Interviewer: What is the target, and where does the nanobody sit on it?

Designer: It is a DUF6415 family natural product biosynthesis protein from Streptomyces. The site is mostly helical, mixing hydrophobic and charged side chains. Every structure and binding outcome here is computed, not measured.

Interviewer: The target sequence is: MSARETDTTAQPDSLTELIEEGLAAAGILPTHHRVDQLDKQLRVEMDRLLPVVQAQADRLNKGTPDWYLQQRVIDSARRTLQDGPGDGLRSAAMQVRELALQCAALARYADLPGDSQ

The starting nanobody is: EVQLVESGGGLVQPGGSLRLSCAASGRTFSIIYMAWFRQAPGQEREFVAGIDVSDGSTLYADSVRGRFTNSRDNSKNTLYLQMNSLRAEDTAVYYCAALAYDSSLRRPIGGLKDYWGQGTLVTVSS

Modelled complex:
Amino acid sequence: MSARETDTTAQPDSLTELIEEGLAAAGILPTHHRVDQLDKQLRVEMDRLLPVVQAQADRLNKGTPDWYLQQRVIDSARRTLQDGPGDGLRSAAMQVRELALQCAALARYADLPGDSQ
Amino acid sequence: EVQLVESGGGLVQPGGSLRLSCAASGRTFSIIYMAWFRQAPGQEREFVAGIDVSDGSTLYADSVRGRFTNSRDNSKNTLYLQMNSLRAEDTAVYYCAALAYDSSLRRPIGGLKDYWGQGTLVTVSS
Repeated sequence: MSARETDTTAQPDSLTELIEEGLAAAGILPTHHRVDQLDKQLRVEMDRLLPVVQAQADRLNKGTPDWYLQQRVIDSARRTLQDGPGDGLRSAAMQVRELALQCAALARYADLPGDSQ
Repeated sequence: EVQLVESGGGLVQPGGSLRLSCAASGRTFSIIYMAWFRQAPGQEREFVAGIDVSDGSTLYADSVRGRFTNSRDNSKNTLYLQMNSLRAEDTAVYYCAALAYDSSLRRPIGGLKDYWGQGTLVTVSS
């Protein structure tokens, strides 16, 4: 983790901590304020990761297993980003959990080399 | 460690049906995406069908659209592929793949190059 990325996410110290807190939100509900913070932070990270993962997917041969897996993660993340927060604390916390899962999926692919086309 | 076990393959006549299962076992994890791939003799492995666990959305290869249906058990750890109107071209070893978040390791596992199952053979013969 670069120091700049840590500073950019002025909330939890790392993407892993953000994902973990987001996943936990559907269990013991956080405050409404914390749910809003997590939602915003996760969307920022997903917006940062999506172009990286899309660029990698664009270098893959279309129709291959690797392309389908990566493109599905990208498409799912984009659909999730189009949804707003839910209409209540539990619904908003469930949305945060969903954002966390999608963010983790994007992070997985962003760390992989993408040059084997 | 997460293990995927495919089952349900067998010999069937053209026009017949089979239901494949992929059971995920191991540590506590949250499945993000599951998919079926297949490999016919002398061919490269190809995508068949996938399901996004978050919203249940599915994607099918054109060659199976309308004939195959993905679904999941409510327990979230078993993926099914219902295969109808089977054709000789569907003969292949079918593999399951998954991307998951492992809460014990606090990181995602699986993904692009990890096919965790050993496969189940489907033979469509006339």

Numbering runs sequentially along each chain. What do D52N and S54D do in CDR2?

Designer: They are predicted to weaken binding. Binder Asp52 gives up a salt bridge to target Arg79 and a hydrogen bond to Ser76, while binder Ser54 gives up one to target Gln102. Placing an acid near target Glu98 may be unfavorable.

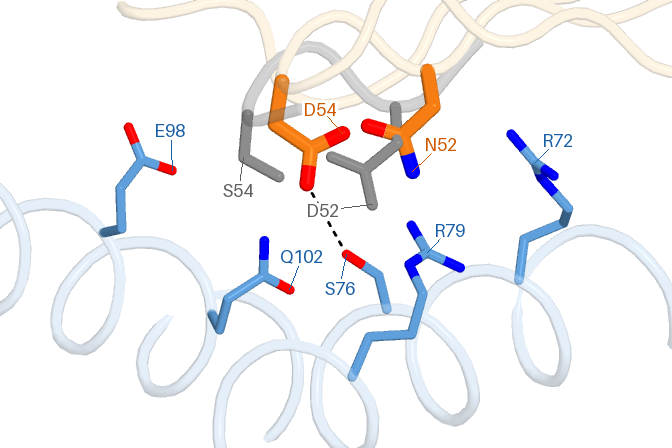
S54D and D52N, old side chains gray and new orange, with target Ser76, Arg79, Glu98 and Gln102 in blue. Each close-up shows one of several predicted models, with close polar atoms joined by dashes; some don't hold up in repeat predictions, and the text doesn't count them.

Interviewer: What about R106M and G111S in CDR3?

Designer: A large predicted loss, with no reliable placement on the target. In the baseline, binder Arg106 lies against target Thr16 and Glu20 and pairs with Glu17. Methionine lacks the charge that seems to suit this acidic patch, though Ser111 may also contribute.

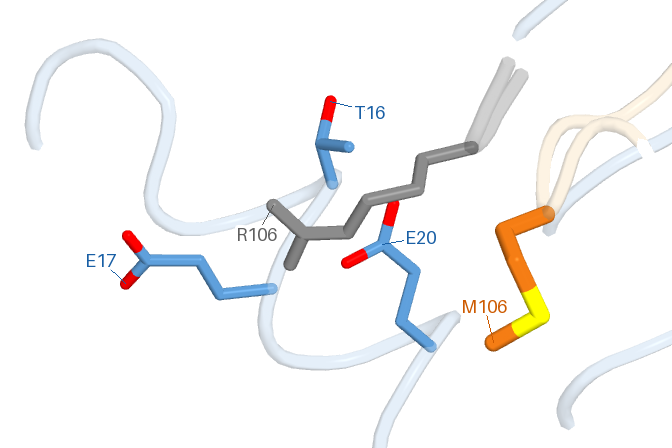
R106M beside target Thr16, Glu17 and Glu20.

Interviewer: And Y33F in CDR1 with Y115K in CDR3?

Designer: This mutant is a better predicted binder and becomes the baseline. Without the hydroxyl, binder Phe33 keeps target Leu69 but leaves Arg72, and framework Trp116 now meets target Pro65. Binder position 115 makes no consistent contact either way. Neither edit can take sole credit.

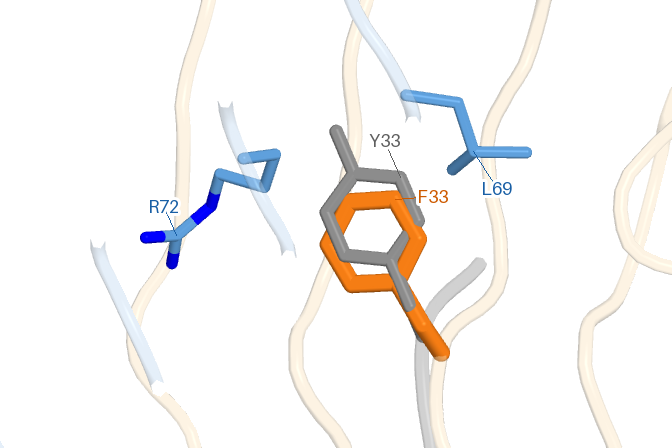
Y33F with target Leu69 and Arg72.

Interviewer: How do D55E in CDR2 and Y101F and I109L in CDR3 fare?

Designer: They are predicted to weaken binding greatly, leaving the complex uncertain. Binder Tyr101 rests on target Ile19, Leu23 and Ala104 and hydrogen-bonds to Glu20, a bond phenylalanine cannot make. Lengthening binder Asp55 might also disturb its pairing with target Arg79.

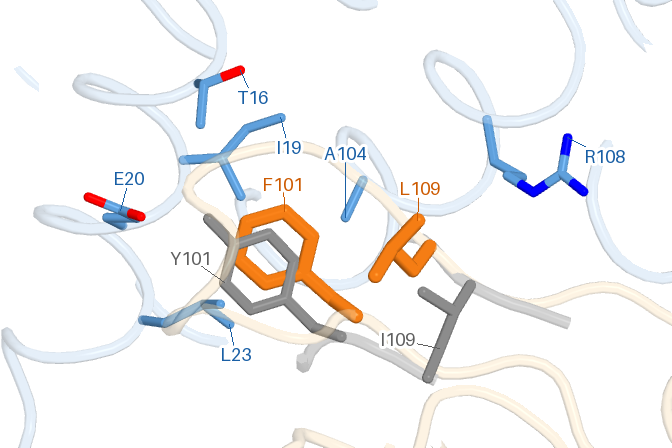
Y101F and I109L with target Ile19, Glu20, Leu23 and Arg108.

Interviewer: What about F33L, D55S and Y101W?

Designer: A predicted gain, and all three enter the baseline. Binder Trp101 covers tyrosine's patch and reaches target Thr16, so its broader ring may offset the lost hydrogen bond. Binder Leu33 contacts target Leu69 and Arg72, while binder Ser55 forgoes the salt bridge. Framework Phe37 gains target Tyr68, and binder Lys113 gains a backbone hydrogen bond with target Asp66. The credit belongs to the combination.

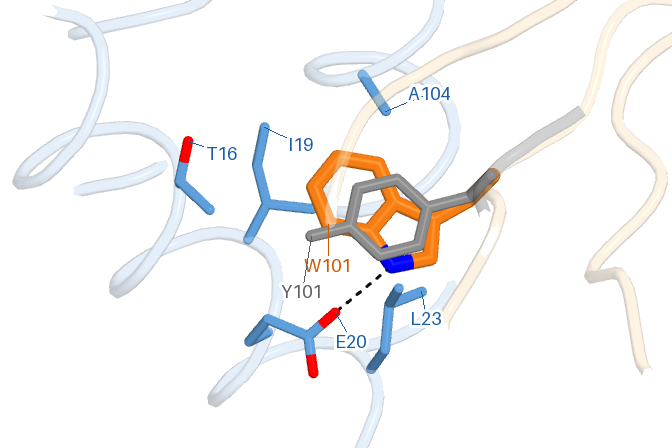
Y101W among target Thr16, Ile19, Glu20, Leu23 and Ala104.

Interviewer: And I32M with L33R in CDR1?

Designer: That is a much poorer predicted binder. Binder Met32 keeps target Leu101 but loses Ala105. Binder Arg33 leaves target Leu69 and Arg72 for Val73, hydrogen-bonding to Ser76 and Gln102, and binder Asp52 loses its salt bridge. The new polar bonds apparently cannot repay the disruption.

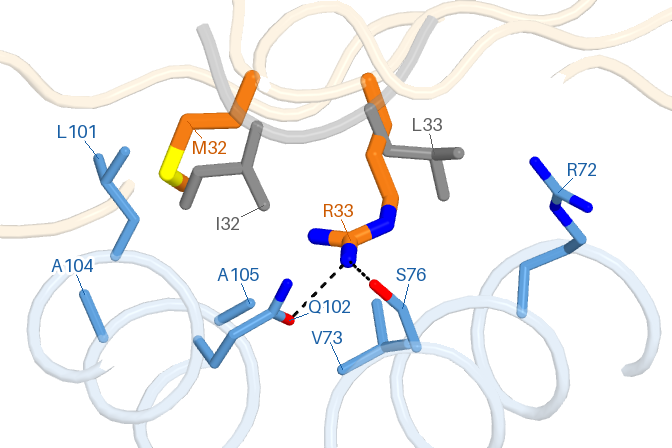
L33R and I32M with target Val73, Ser76, Leu101 and Gln102.

Interviewer: What happens with S55W, L99F and P108W?

Designer: Predicted binding weakens sharply, and no dependable arrangement emerges. In the baseline's CDR3, Leu99 and Pro108 fit against the target helix around Ala104, Ala105 and Arg108. Bulky rings may crowd it, and replacing proline may loosen the loop.

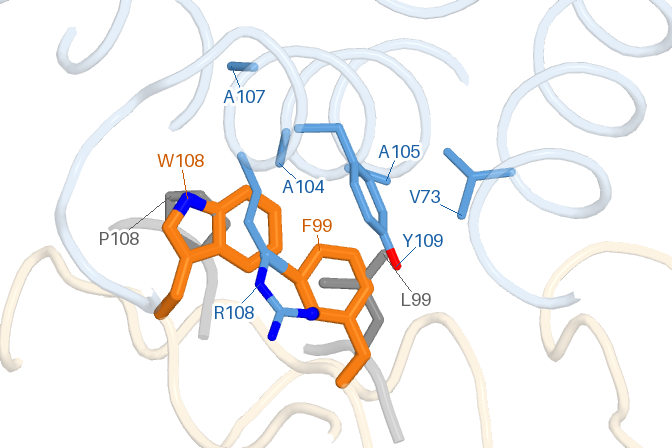
L99F and P108W near target Ala104, Ala105, Arg108 and Tyr109.

Interviewer: How about L33F with D52S?

Designer: Predicted binding is about unchanged, so the baseline stays. Binder Phe33 meets target Leu69 and Arg72 as leucine does. Binder Ser52 loses the bonds to target Ser76 and Arg79, suggesting they are dispensable, unless phenylalanine compensates.

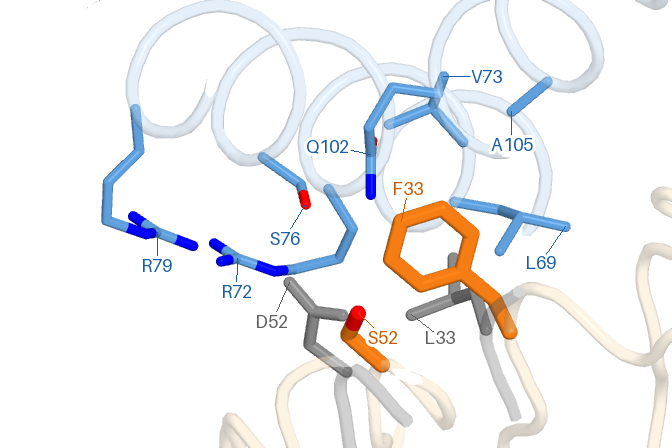
L33F and D52S with target Leu69, Arg72, Ser76 and Arg79.

Interviewer: And S57D, W101L and K113R?

Designer: Together they bring a large predicted loss, with the nanobody's position unresolved. Leucine probably covers less of the target's Ile19 and Leu23 patch than binder Trp101, although the other edits could matter too.

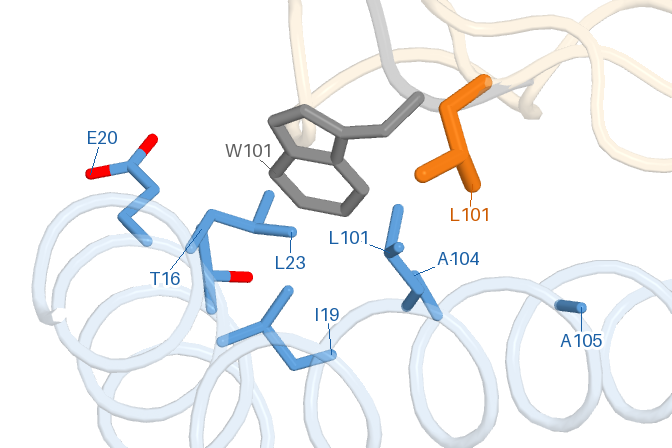
W101L with target Ile19, Glu20, Leu23 and Ala104.

Interviewer: What do S57N and R106G do?

Designer: They make a poorer predicted binder. Asn57 in CDR2 adds a backbone hydrogen bond with target Arg72, but binder Gly106 only grazes target Thr16 and Glu20, and binder Leu112 leaves target Pro65 and Leu69. The lost packing may outweigh the new bond.

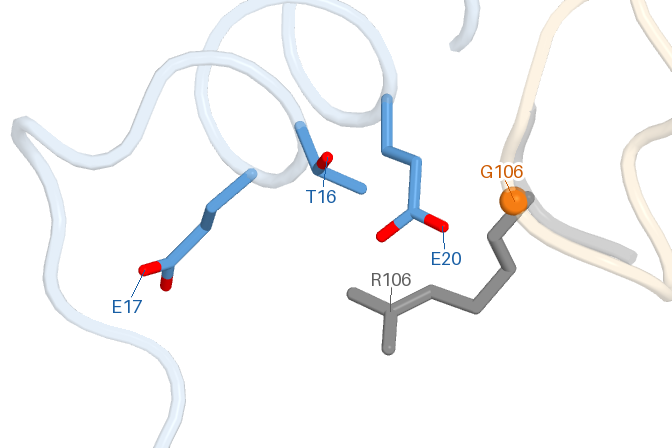
R106G near target Thr16, Glu17 and Glu20.

Interviewer: What about I32T, L33Y and G110Y?

Designer: The predicted loss is large, and the mutant's contacts cannot be trusted. Threonine may be too small and polar to replace binder Ile32 against target Leu101 and Ala105. Tyrosine may also strain CDR3 where Gly110 makes a backbone hydrogen bond with target Arg108.

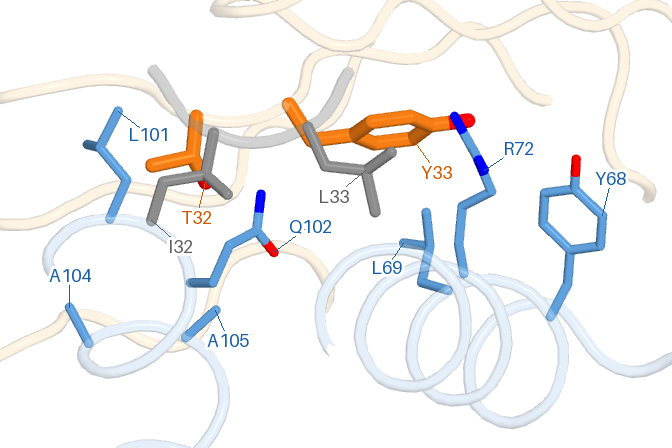
L33Y and I32T with target Leu69, Arg72, Leu101 and Ala105.

Interviewer: And S30A with R106S?

Designer: This is a far poorer predicted binder, without a settled docking. Ser30 in CDR1 hardly reaches the target, so removing binder Arg106 from target Thr16 and Glu20 seems the likelier cause.

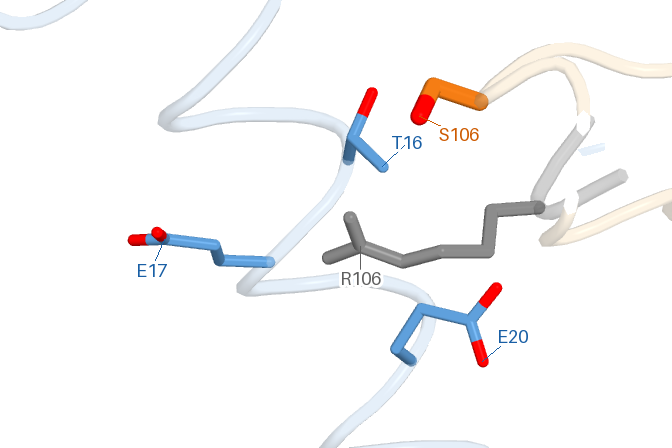
R106S beside target Thr16, Glu17 and Glu20.

Interviewer: How do W101F and G110Y fare?

Designer: They are predicted to weaken binding severely, and the placement is doubtful. One shrinks the ring on target Ile19 and Leu23, while the other adds bulk beside target Arg108. Either could be responsible.

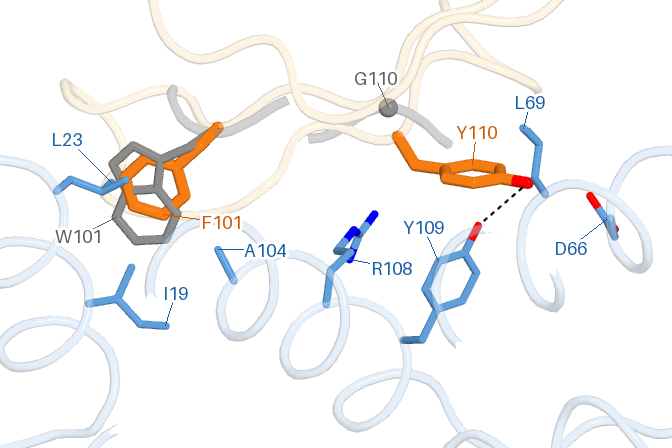
W101F and G110Y with target Ile19, Leu23, Arg108 and Tyr109.

Interviewer: What about S30Y and D52R?

Designer: Predicted binding holds roughly level, and neither is kept. Binder Tyr30 gains target Leu23 and Arg97. Binder Arg52 trades target Ser76 and Arg79 for a salt bridge with Glu98. Having both charges nearby may let the target tolerate the reversal.

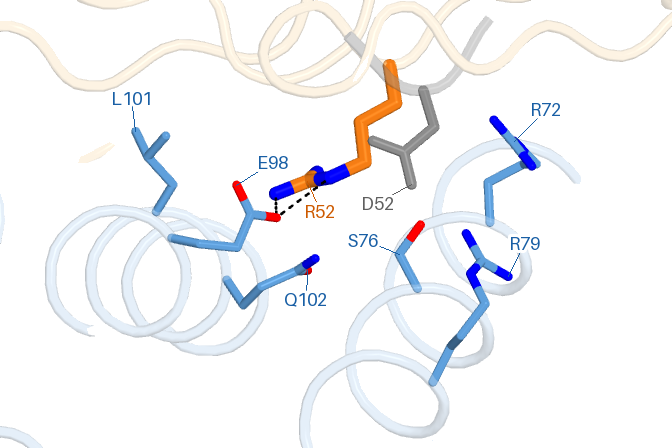
D52R among target Ser76, Arg79 and Glu98.

Interviewer: And D52E with G110E?

Designer: A large predicted loss. Binder Glu52 keeps aspartate's partners and adds target Gln102, but approaches the like-charged Glu98. Binder Glu110 bonds to target Arg108 and Tyr109, yet binder Gly111 loses its backbone bond to that tyrosine, and binder Leu112 leaves target Pro65 and Leu69. Repulsion or a displaced loop could explain it.

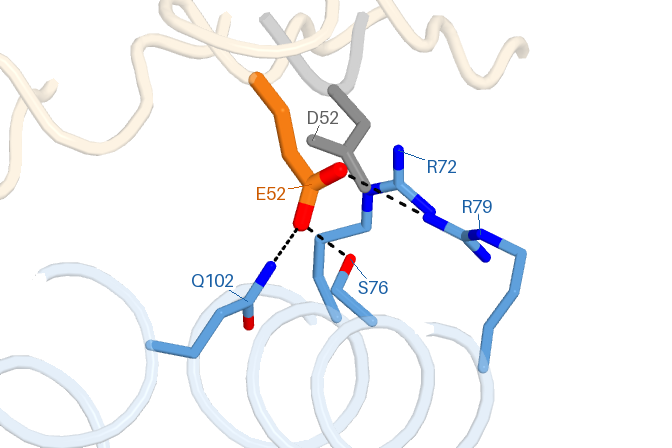
D52E with target Ser76, Arg79 and Gln102.

Interviewer: What happens with L33W, S55D and K113N?

Designer: The mutant is a much poorer predicted binder. Binder Asp55 regains its bridge to target Arg79, but binder Trp33 swaps target Arg72 for Val73, and binder Asn113 loses the backbone bond with target Asp66. Framework contacts with target Pro65 and Tyr68 thin out, perhaps because tryptophan shifts that face.

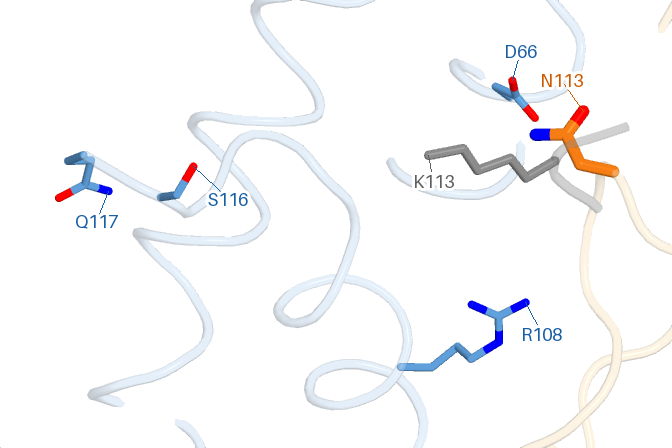
K113N near target Asp66 and Arg108.

Interviewer: Which design comes out best?

Designer: The one carrying Y33L, D55S, Y101W and Y115K, a far better predicted binder than the start, with a confidently modelled interface.

Its sequence is: EVQLVESGGGLVQPGGSLRLSCAASGRTFSIILMAWFRQAPGQEREFVAGIDVSSGSTLYADSVRGRFTNSRDNSKNTLYLQMNSLRAEDTAVYYCAALAWDSSLRRPIGGLKDKWGQGTLVTVSS

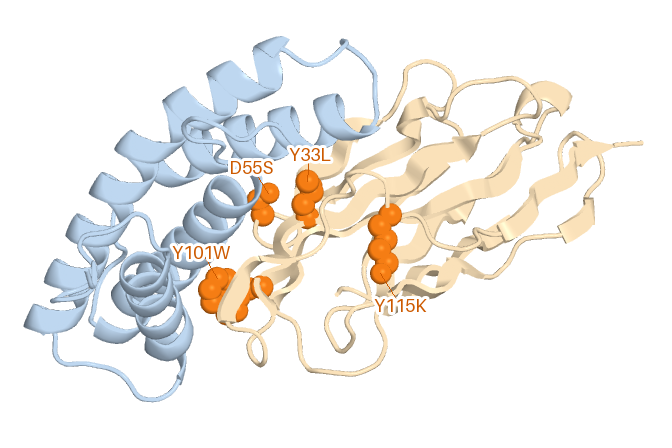
The final complex, target pale blue and binder pale orange, with side chains that differ from the start as orange spheres.

Interviewer: What does this target want from a binder?

Designer: The edits come in groups, so each preference is an inference. In CDR3, the predictions favor a broad aromatic at 101 over target Ile19 and Leu23, arginine at 106 beside target Glu20, and compact Leu99, Pro108 and Gly110 along the helix bearing target Arg108. In CDR1, they favor Ile32 against target Leu101, and leucine or phenylalanine at 33 against target Leu69. Binder Leu112 and the framework aromatics complete the packing around target Pro65, Tyr68 and Leu69, while salt bridges to target Arg79 appear optional.

They disfavor shrinking binder residues 101 or 106, enlarging Gly110, putting arginine or tryptophan at 33, and bringing acids close to target Glu98. Extra polar bonds seem a poor trade when they cost existing packing.